# Designing a minibinder for ribosomal protein bS6

The target is small ribosomal subunit protein bS6 from Candidatus Coatesbacteria.

Target sequence: MRDYETTVVLSPELEADRLEAKLDGLRQLFGEGVEIKDQGVQKLAYPINHHTQARYLMVFHKNEPERIADIEAKLRLDESVIRFLTCRGE

Starting binder sequence: MSLVERIKKIIKSKKPPEEIKEEVKKELLSSKEPYKIAKEVIKSFEDNKEIGQKALLILIDVLQEQQ

Backbone model:
């Protein structure tokens, strides 16, 4: 088990109920004990795939290093996830 | 000048984002621990949200678009 921080950049178009469902899915993906800090919708420094805004999530989680590749593979398949970056917490 | 400082300088430049990404990629590939360097760069901008967000996007694109 290692501490990780994953930044998730989401499409800004999610309505409140869909956003909560997305957050629940992310909690299940990252595992129990995950902490997600919603930084809100922010203006992007440059457009990405025609998005000029995106929602930023800071995800703090504990996982085995072997799970990180699977987690990121699933993030890549999620069409609401524009970008993500995982770093070790320590 | 450290690797972190060189990358910070590139990110602060007024160049187009694609040129910045190419220069950051070149510097980051010189490290054996590019994710640690990226985290240090992002942390160094924690008191400047605008530049910090730019740094985050650039570093993600460089690290996620590797071929």
């Amino acid at each position: 088990m290692r501490d990780y921080e994953t930044t998730v950049v989401l499409s800004p178009e999610l309505e409140a109920d869909r956003l909560e469902a997305k957050l629940d899915g992310l909690r299940q993906l990252f595992g129990e004990g995950v902490e997600i800090k919603d930084q809100g919708v922010q203006k992007l420094a440059y457009p990405i795939n025609h998005h000029t805004q995106a929602r930023y999530l800071m995800v703090f989680h504990k996982n085995e290093p072997e799970r990180i590749a699977d987690i990121e593979a699933k993030l890549r398949l999620d069409e609401s996830v524009i970008r993500f970056l995982t770093c070790r917490g320590e | 000048m450290s690797l972190v400082e060189r990358i910070k300088k590139i990110i602060k430049s007024k160049k187009p984002p694609e040129e910045i990404k190419e220069e950051v990629k070149k510097e980051l590939l010189s490290s054996k621990e590019p994710y640690k360097i990226a985290k240090e760069v992002i942390k160094s901008f924690e008191d400047n949200k605008e530049i910090g967000q730019k740094a985050l996007l650039i570093l993600i694109d460089v690290l996620q678009e590797q071929q």

Every structure and outcome here comes from predicting complexes and comparing their interfaces, so none is measured.

## Helix 4 and a binder loop

Binder K54, in helix 4, rests against target A45. If the first trial introduces K to L at position 54, what happens to binding?

Predicted binding increases, and this variant becomes the incumbent, the best design so far and the basis for the next trial. L54 keeps the contact with target A45 and adds Y46, although binder L57 loses touch with target L44. Leucine probably suits the methyl group and aromatic ring of this target loop better than a charged lysine does.

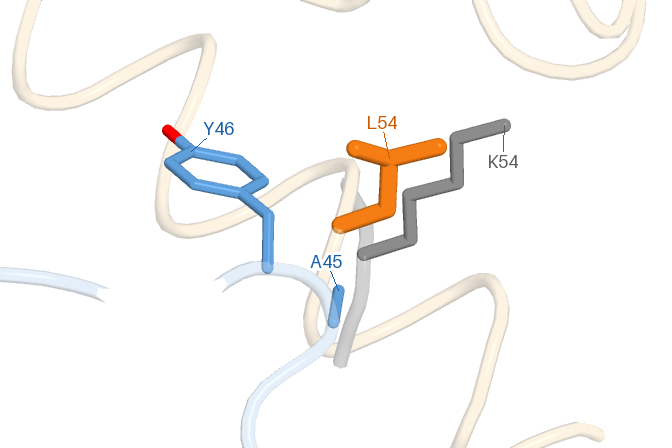
K to L at binder position 54 beside target A45 and Y46, with the old side chain gray, the new one orange and target residues blue. These views use one predicted model apiece and draw its polar contacts as dashes; the discussion ignores those that don't recur across predictions.

Binder P17 touches target Y46, binder L56 touches target Y56, and binder L57 lies against target Y46 and I48. Is it bad news for binding to combine P to I at position 17, L to G at position 56 and L to Y at position 57?

Yes, predicted binding is far weaker, and the incumbent stays. The binder can no longer be placed reliably on the target. Glycine removes a hydrophobic side chain and tends to destabilize helices, while tyrosine may crowd its site, but none of the three mutations can be singled out.

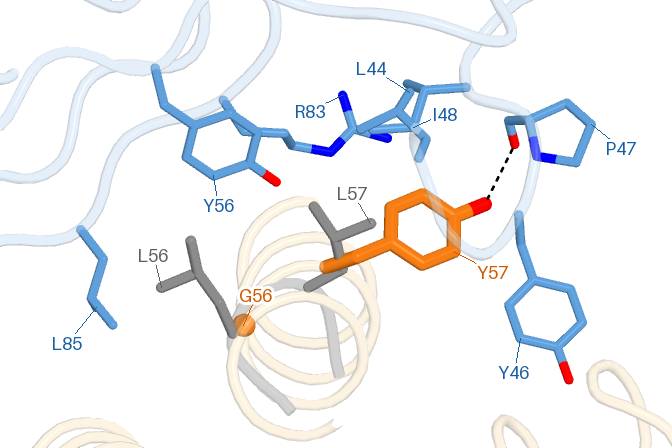
L to Y at binder position 57 and L to G at position 56, with target residues including Y46, I48 and Y56.

Binder S31 sits in a loop and has no consistent contact with the target. Does S to V at position 31 weaken or strengthen binding?

It strengthens predicted binding and is carried forward. V31 makes no lasting contact either, so the contacts do not explain the gain.

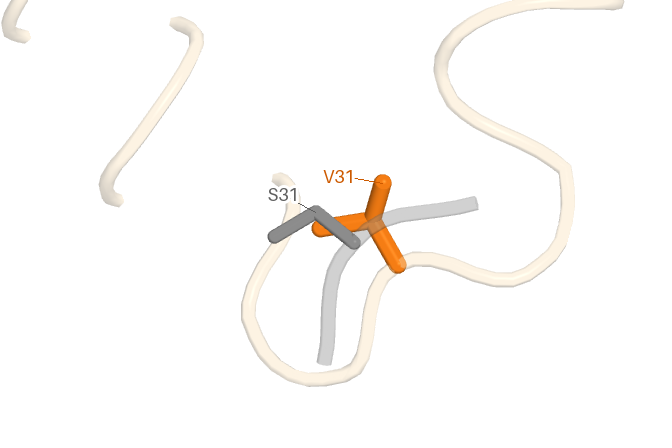
S to V at binder position 31, with no target residue near enough to draw.

## Helices 2 to 4 and the target's strands

Binder Y35, in helix 3, leans on target L85. Does Y to K at position 35 give the target a stronger partner than the incumbent?

No, a weaker one is predicted, and the variant is set aside. K35 forms a salt bridge with target E72 and a hydrogen bond to the backbone of target T86. In this setting, those polar links apparently fail to repay the loss of the ring's packing against L85.

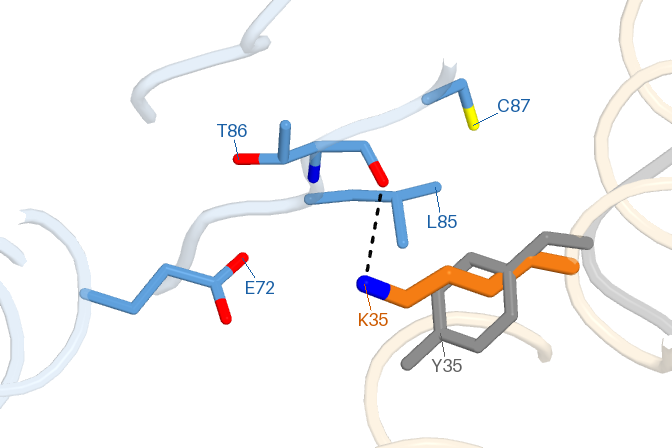
Y to K at binder position 35, with target E72, L85, T86 and C87.

Binder Y35 therefore still meets target L85. In helix 4, binder Q53 hydrogen-bonds to target Q42 and touches target Y56, while binder Q64 bonds to the backbone of target F84. Is the combination of Y to K at position 35, Q to S at position 53 and Q to E at position 64 neutral for binding?

No, it is predicted to be beneficial, and all three mutations enter the incumbent. K35 hydrogen-bonds to the backbone of target T86, S53 bonds to target Y56 and the A45 backbone, and E64 just grazes target R76. Since the lysine alone is unfavorable, the gain probably depends on one or both of its companions, which this trial cannot separate.

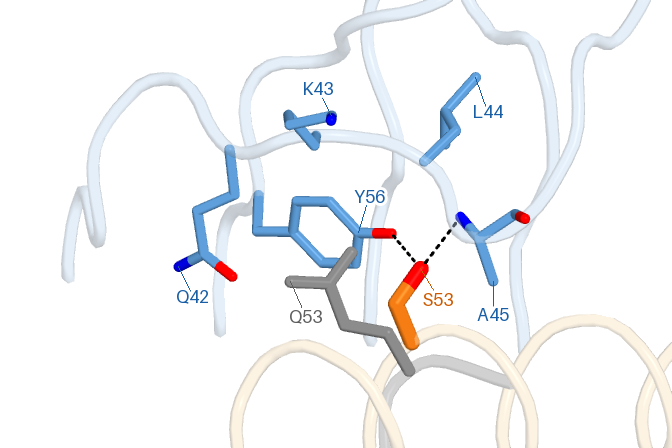
Q to S at binder position 53, with target residues including Q42, A45 and Y56.

Binder K36 and L59 have no regular target partners, and binder E64 has only its glancing contact with target R76. Is a variant with K to E at position 36, L to F at position 59 and E to L at position 64 worth pursuing for binding?

No, it is predicted to bind far worse and is dropped. E36 brushes target R88, while F59 and L64 make no sustained contact. Binder L57 and D61 even gain hydrogen bonds to target Y46, so the contacts leave the size of the loss unexplained. Removing the negative charge near target R76 is one possible contributor.

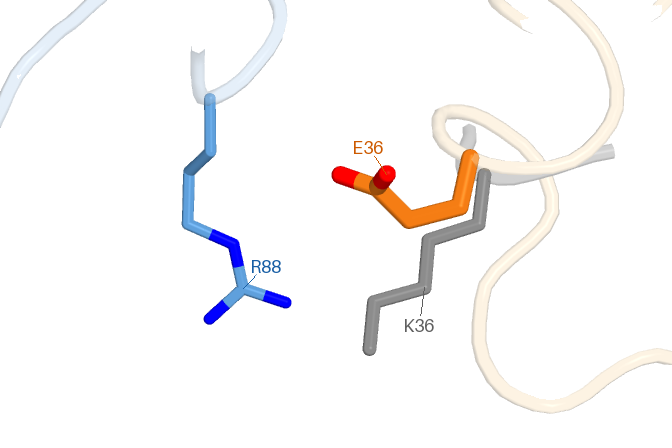
K to E at binder position 36, with target R88.

Binder E22, in helix 2, does not engage the target consistently. What happens to binding with E to K at position 22?

Predicted binding stays about the same, and the incumbent keeps E22. The lysine finds no stable partner either, which is probably why reversing the charge matters so little.

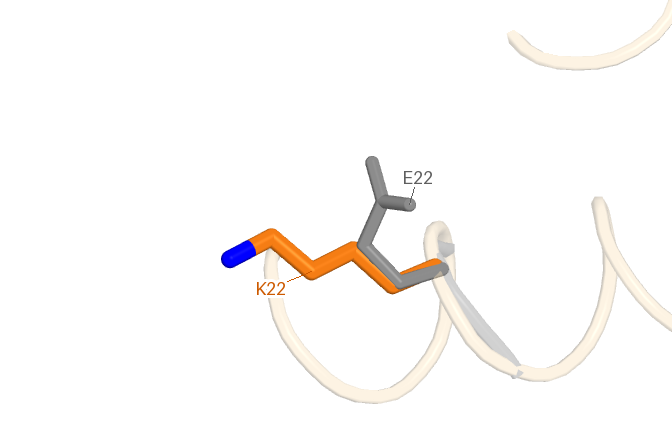
E to K at binder position 22, with no target residue close enough to show.

Binder K39, in helix 3, forms salt bridges with target E5 and E90, touches C87 and hydrogen-bonds to the R88 backbone. Binder E50 skims target A45, and binder L56 nestles among target T7, Y56 and L85. Are K to L at position 39, E to D at position 50 and L to F at position 56 together bad news for binding?

Yes, computed binding falls sharply, and none is kept. L39 touches target L85 and C87 but makes none of lysine's polar links, D50 has no firm contact, and F56 trades target Y56 for V9. Binder S53 also loses target Y56, and binder I60 loses target F84, although binder L57, I58 and D61 gain contacts with target Y46. Both the missing lysine and the bulkier phenylalanine are plausible causes.

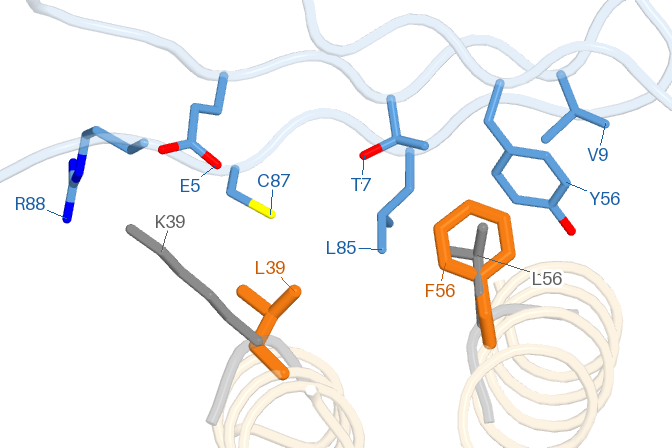
L to F at binder position 56 and K to L at position 39, with target residues including T7, V9, L85 and C87.

Binder D61, in helix 4, forms a salt bridge with target R83. Does D to S at position 61 weaken or strengthen binding?

It greatly weakens predicted binding, so D61 stays. The modelled complex is too uncertain to assign new contacts. Serine is short and uncharged, and because it is the only mutation, the result suggests that pairing a carboxylate with target R83 helps anchor the helix.

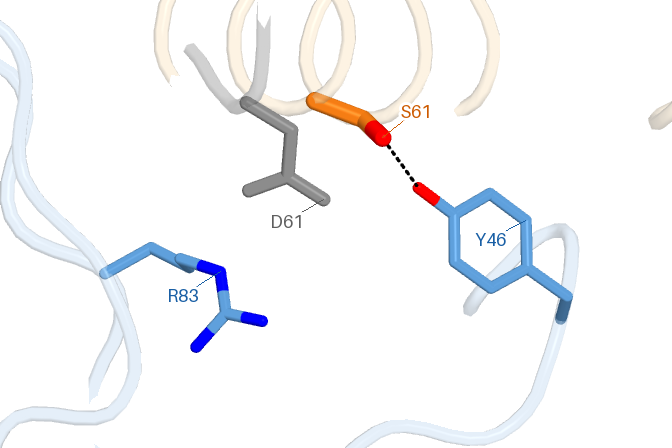
D to S at binder position 61, with target Y46 and R83.

## Along helix 4

Binder K49 touches target Q42, binder L54 covers target A45 and Y46, and binder L56 contacts target T7, Y56 and L85. Do K to E at position 49, L to I at position 54 and L to E at position 56 give the target a stronger partner than the incumbent?

No, the prediction is a far weaker one, and the incumbent stands. No dependable bound arrangement emerges. Burying glutamate in the largely nonpolar site of binder L56 is a likely cost, though the other two mutations may share responsibility.

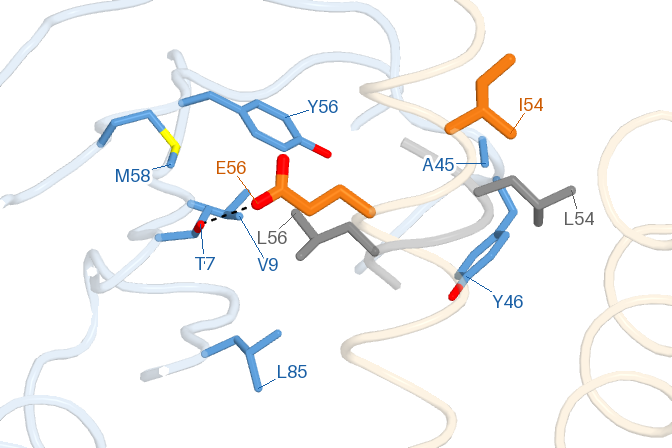
L to E at binder position 56 and L to I at position 54, with target residues including T7, A45, Y46, Y56 and L85.

Binder S53 hydrogen-bonds to target Y56 and to the backbone of target A45. Is S to N at position 53 a neutral change as far as binding goes?

No, the computed effect is beneficial, and N53 joins the incumbent. It hydrogen-bonds to target Q42 and the K43 backbone while resting against target Y56. These contacts resemble those of the original glutamine. Asparagine may offer a useful compromise, with an amide that reaches farther than serine's hydroxyl on a side chain less flexible than glutamine's.

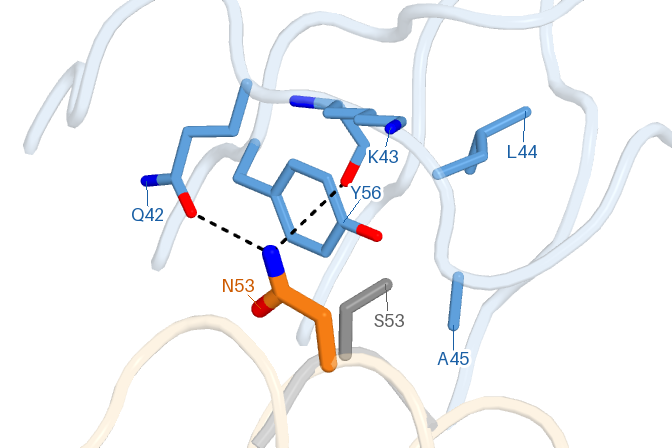
S to N at binder position 53, with target residues including Q42, K43 and Y56.

Binder Q66, near the end of helix 4, has no persistent contact with the target. Is the variant with Q to M at position 66 worth pursuing for binding?

Yes, it is predicted to bind better and becomes the incumbent. M66 also lacks a regular target partner, so the contacts offer no reason for the improvement.

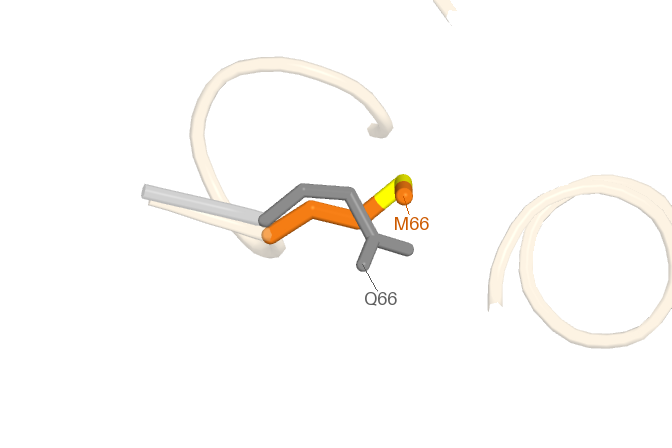
Q to M at binder position 66, with no target residue within drawing range.

Binder L54 still lies against target A45 and Y46. Suppose the next trial introduces L to M at position 54: what happens to binding?

Predicted binding decreases, and leucine is retained. M54 touches target A45 but loses Y46, which binder I58 now contacts. Hydrophobicity alone seems insufficient here, and leucine's branched tip may fit across the two target residues better than methionine's flexible chain.

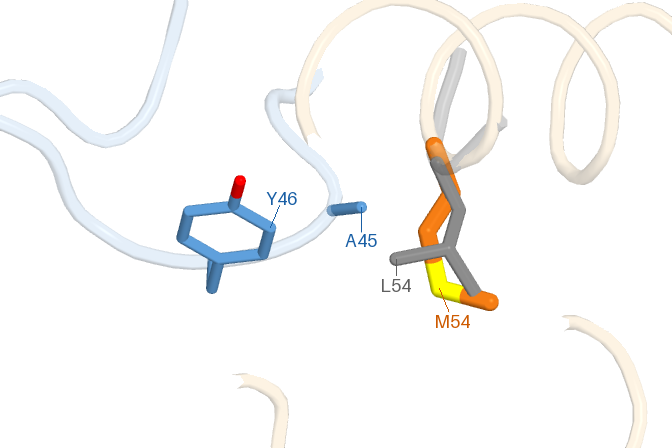
L to M at binder position 54, with target A45 and Y46.

## The target's C87 strand and A45 loop

In the incumbent, binder K39 lies against target C87 and hydrogen-bonds to the backbone of target R88. Is K to E at position 39 bad news for binding?

Yes, modelled binding is weaker, and K39 stays. E39 keeps the contact with target C87 but loses the hydrogen bond, while binder K49 picks up target Q42. A likely reason is that glutamate cannot donate a hydrogen bond as lysine does. Its charge may also sit poorly near target E5 and E90.

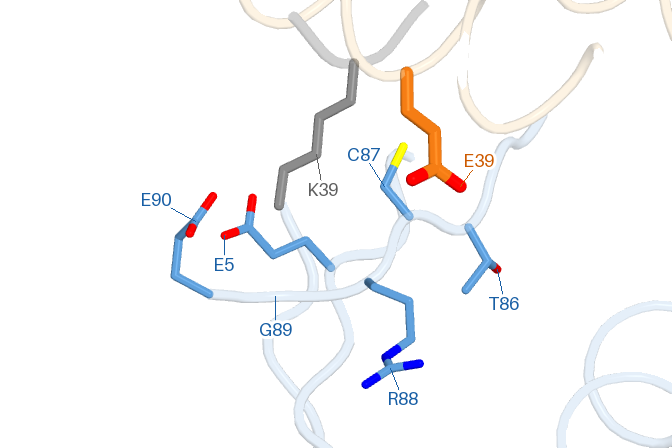
K to E at binder position 39, with target residues including E5, C87, R88 and E90.

The next trial starts from the same binder lysine, with its contacts to target C87 and R88. Does K to L at position 39 weaken or strengthen binding?

It weakens predicted binding by a wide margin and is discarded. L39 meets target L85 and C87, but the bond to target R88 is gone and binder I60 loses target F84. Both replacements lack lysine's hydrogen-bond donor, which suggests a shared cause. The disturbed packing of I60 may explain why leucine costs more.

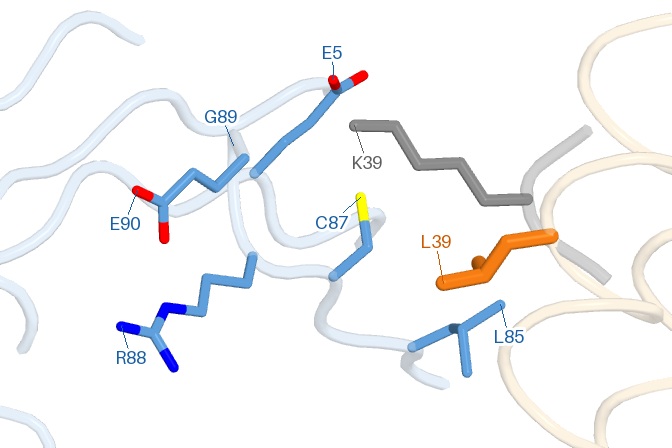
K to L at binder position 39, with target residues including L85, C87 and R88.

Binder K35 bonds to the backbone of target T86 and touches C87. Binder N53 bonds to target Q42 and touches Y56, and binder L54 spans target A45 and Y46. Do K to M at position 35, N to L at position 53 and L to I at position 54 give the target a stronger partner than the incumbent?

No, a much weaker one is predicted, and the incumbent is unchanged. M35 meets target L85, L53 meets target L44 and Y56, and I54 retains both of leucine's partners. The binder shifts on the target: its L57 trades target Y46 for V9, and its E64 loses the salt bridge that the incumbent makes with target R76. The hydrogen bonds from positions 35 and 53 may help hold the binder in register, although no mutation is isolated here.

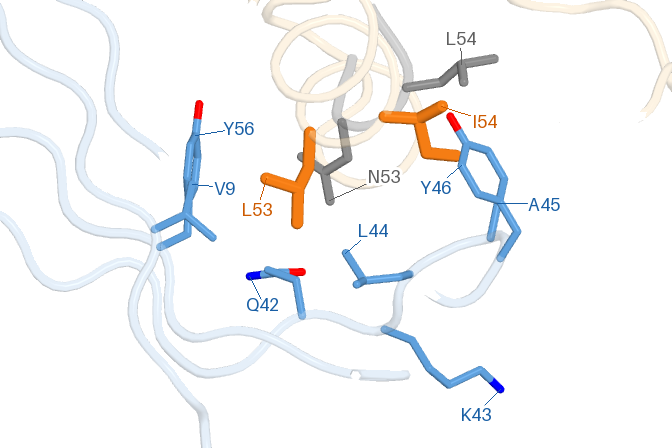
N to L at binder position 53 and L to I at position 54, with target residues including Q42, L44, A45, Y46 and Y56.

## The interface as a whole

The best design overall is: MSLVERIKKIIKSKKPPEEIKEEVKKELLSVKEPKKIAKEVIKSFEDNKEIGNLALLILIDVLEEMQ

It carries S to V at position 31, Y to K at position 35, Q to N at position 53, K to L at position 54, Q to E at position 64 and Q to M at position 66. It is predicted to bind far better than the starting design, and its interface is modelled with confidence.

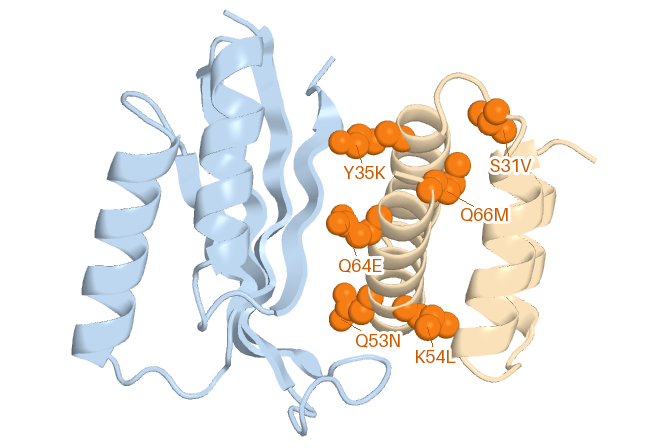
The whole final complex, with the target pale blue, the binder pale orange and side chains that differ from the start as orange spheres.

The predictions favor a hydrophobic face on helix 4. Binder L54 covers target A45 and Y46, binder L56 meets target T7, Y56 and L85, binder L57 meets target Y46, I48 and R83, and binder I60 lies along target R83 to L85. Binder P17 adds a contact with target Y46 from helix 2.

Around that face, they favor polar side chains with specific partners. Single mutations support aspartate at binder position 61 for target R83, lysine at 39 for the target's R88 backbone, and asparagine at 53 for target Q42. Binder K35 and E64 reach the target's T86 backbone and R76, respectively, but are favored only as part of a combination. Binder V31 and M66 help for reasons the contacts do not reveal.

The predictions argue against serine at binder position 61, glutamate or leucine at 39, and methionine at 54. Replacing binder L56 or L57, or making both positions 35 and 53 hydrophobic, also looks risky, although that evidence comes only from trials with several mutations.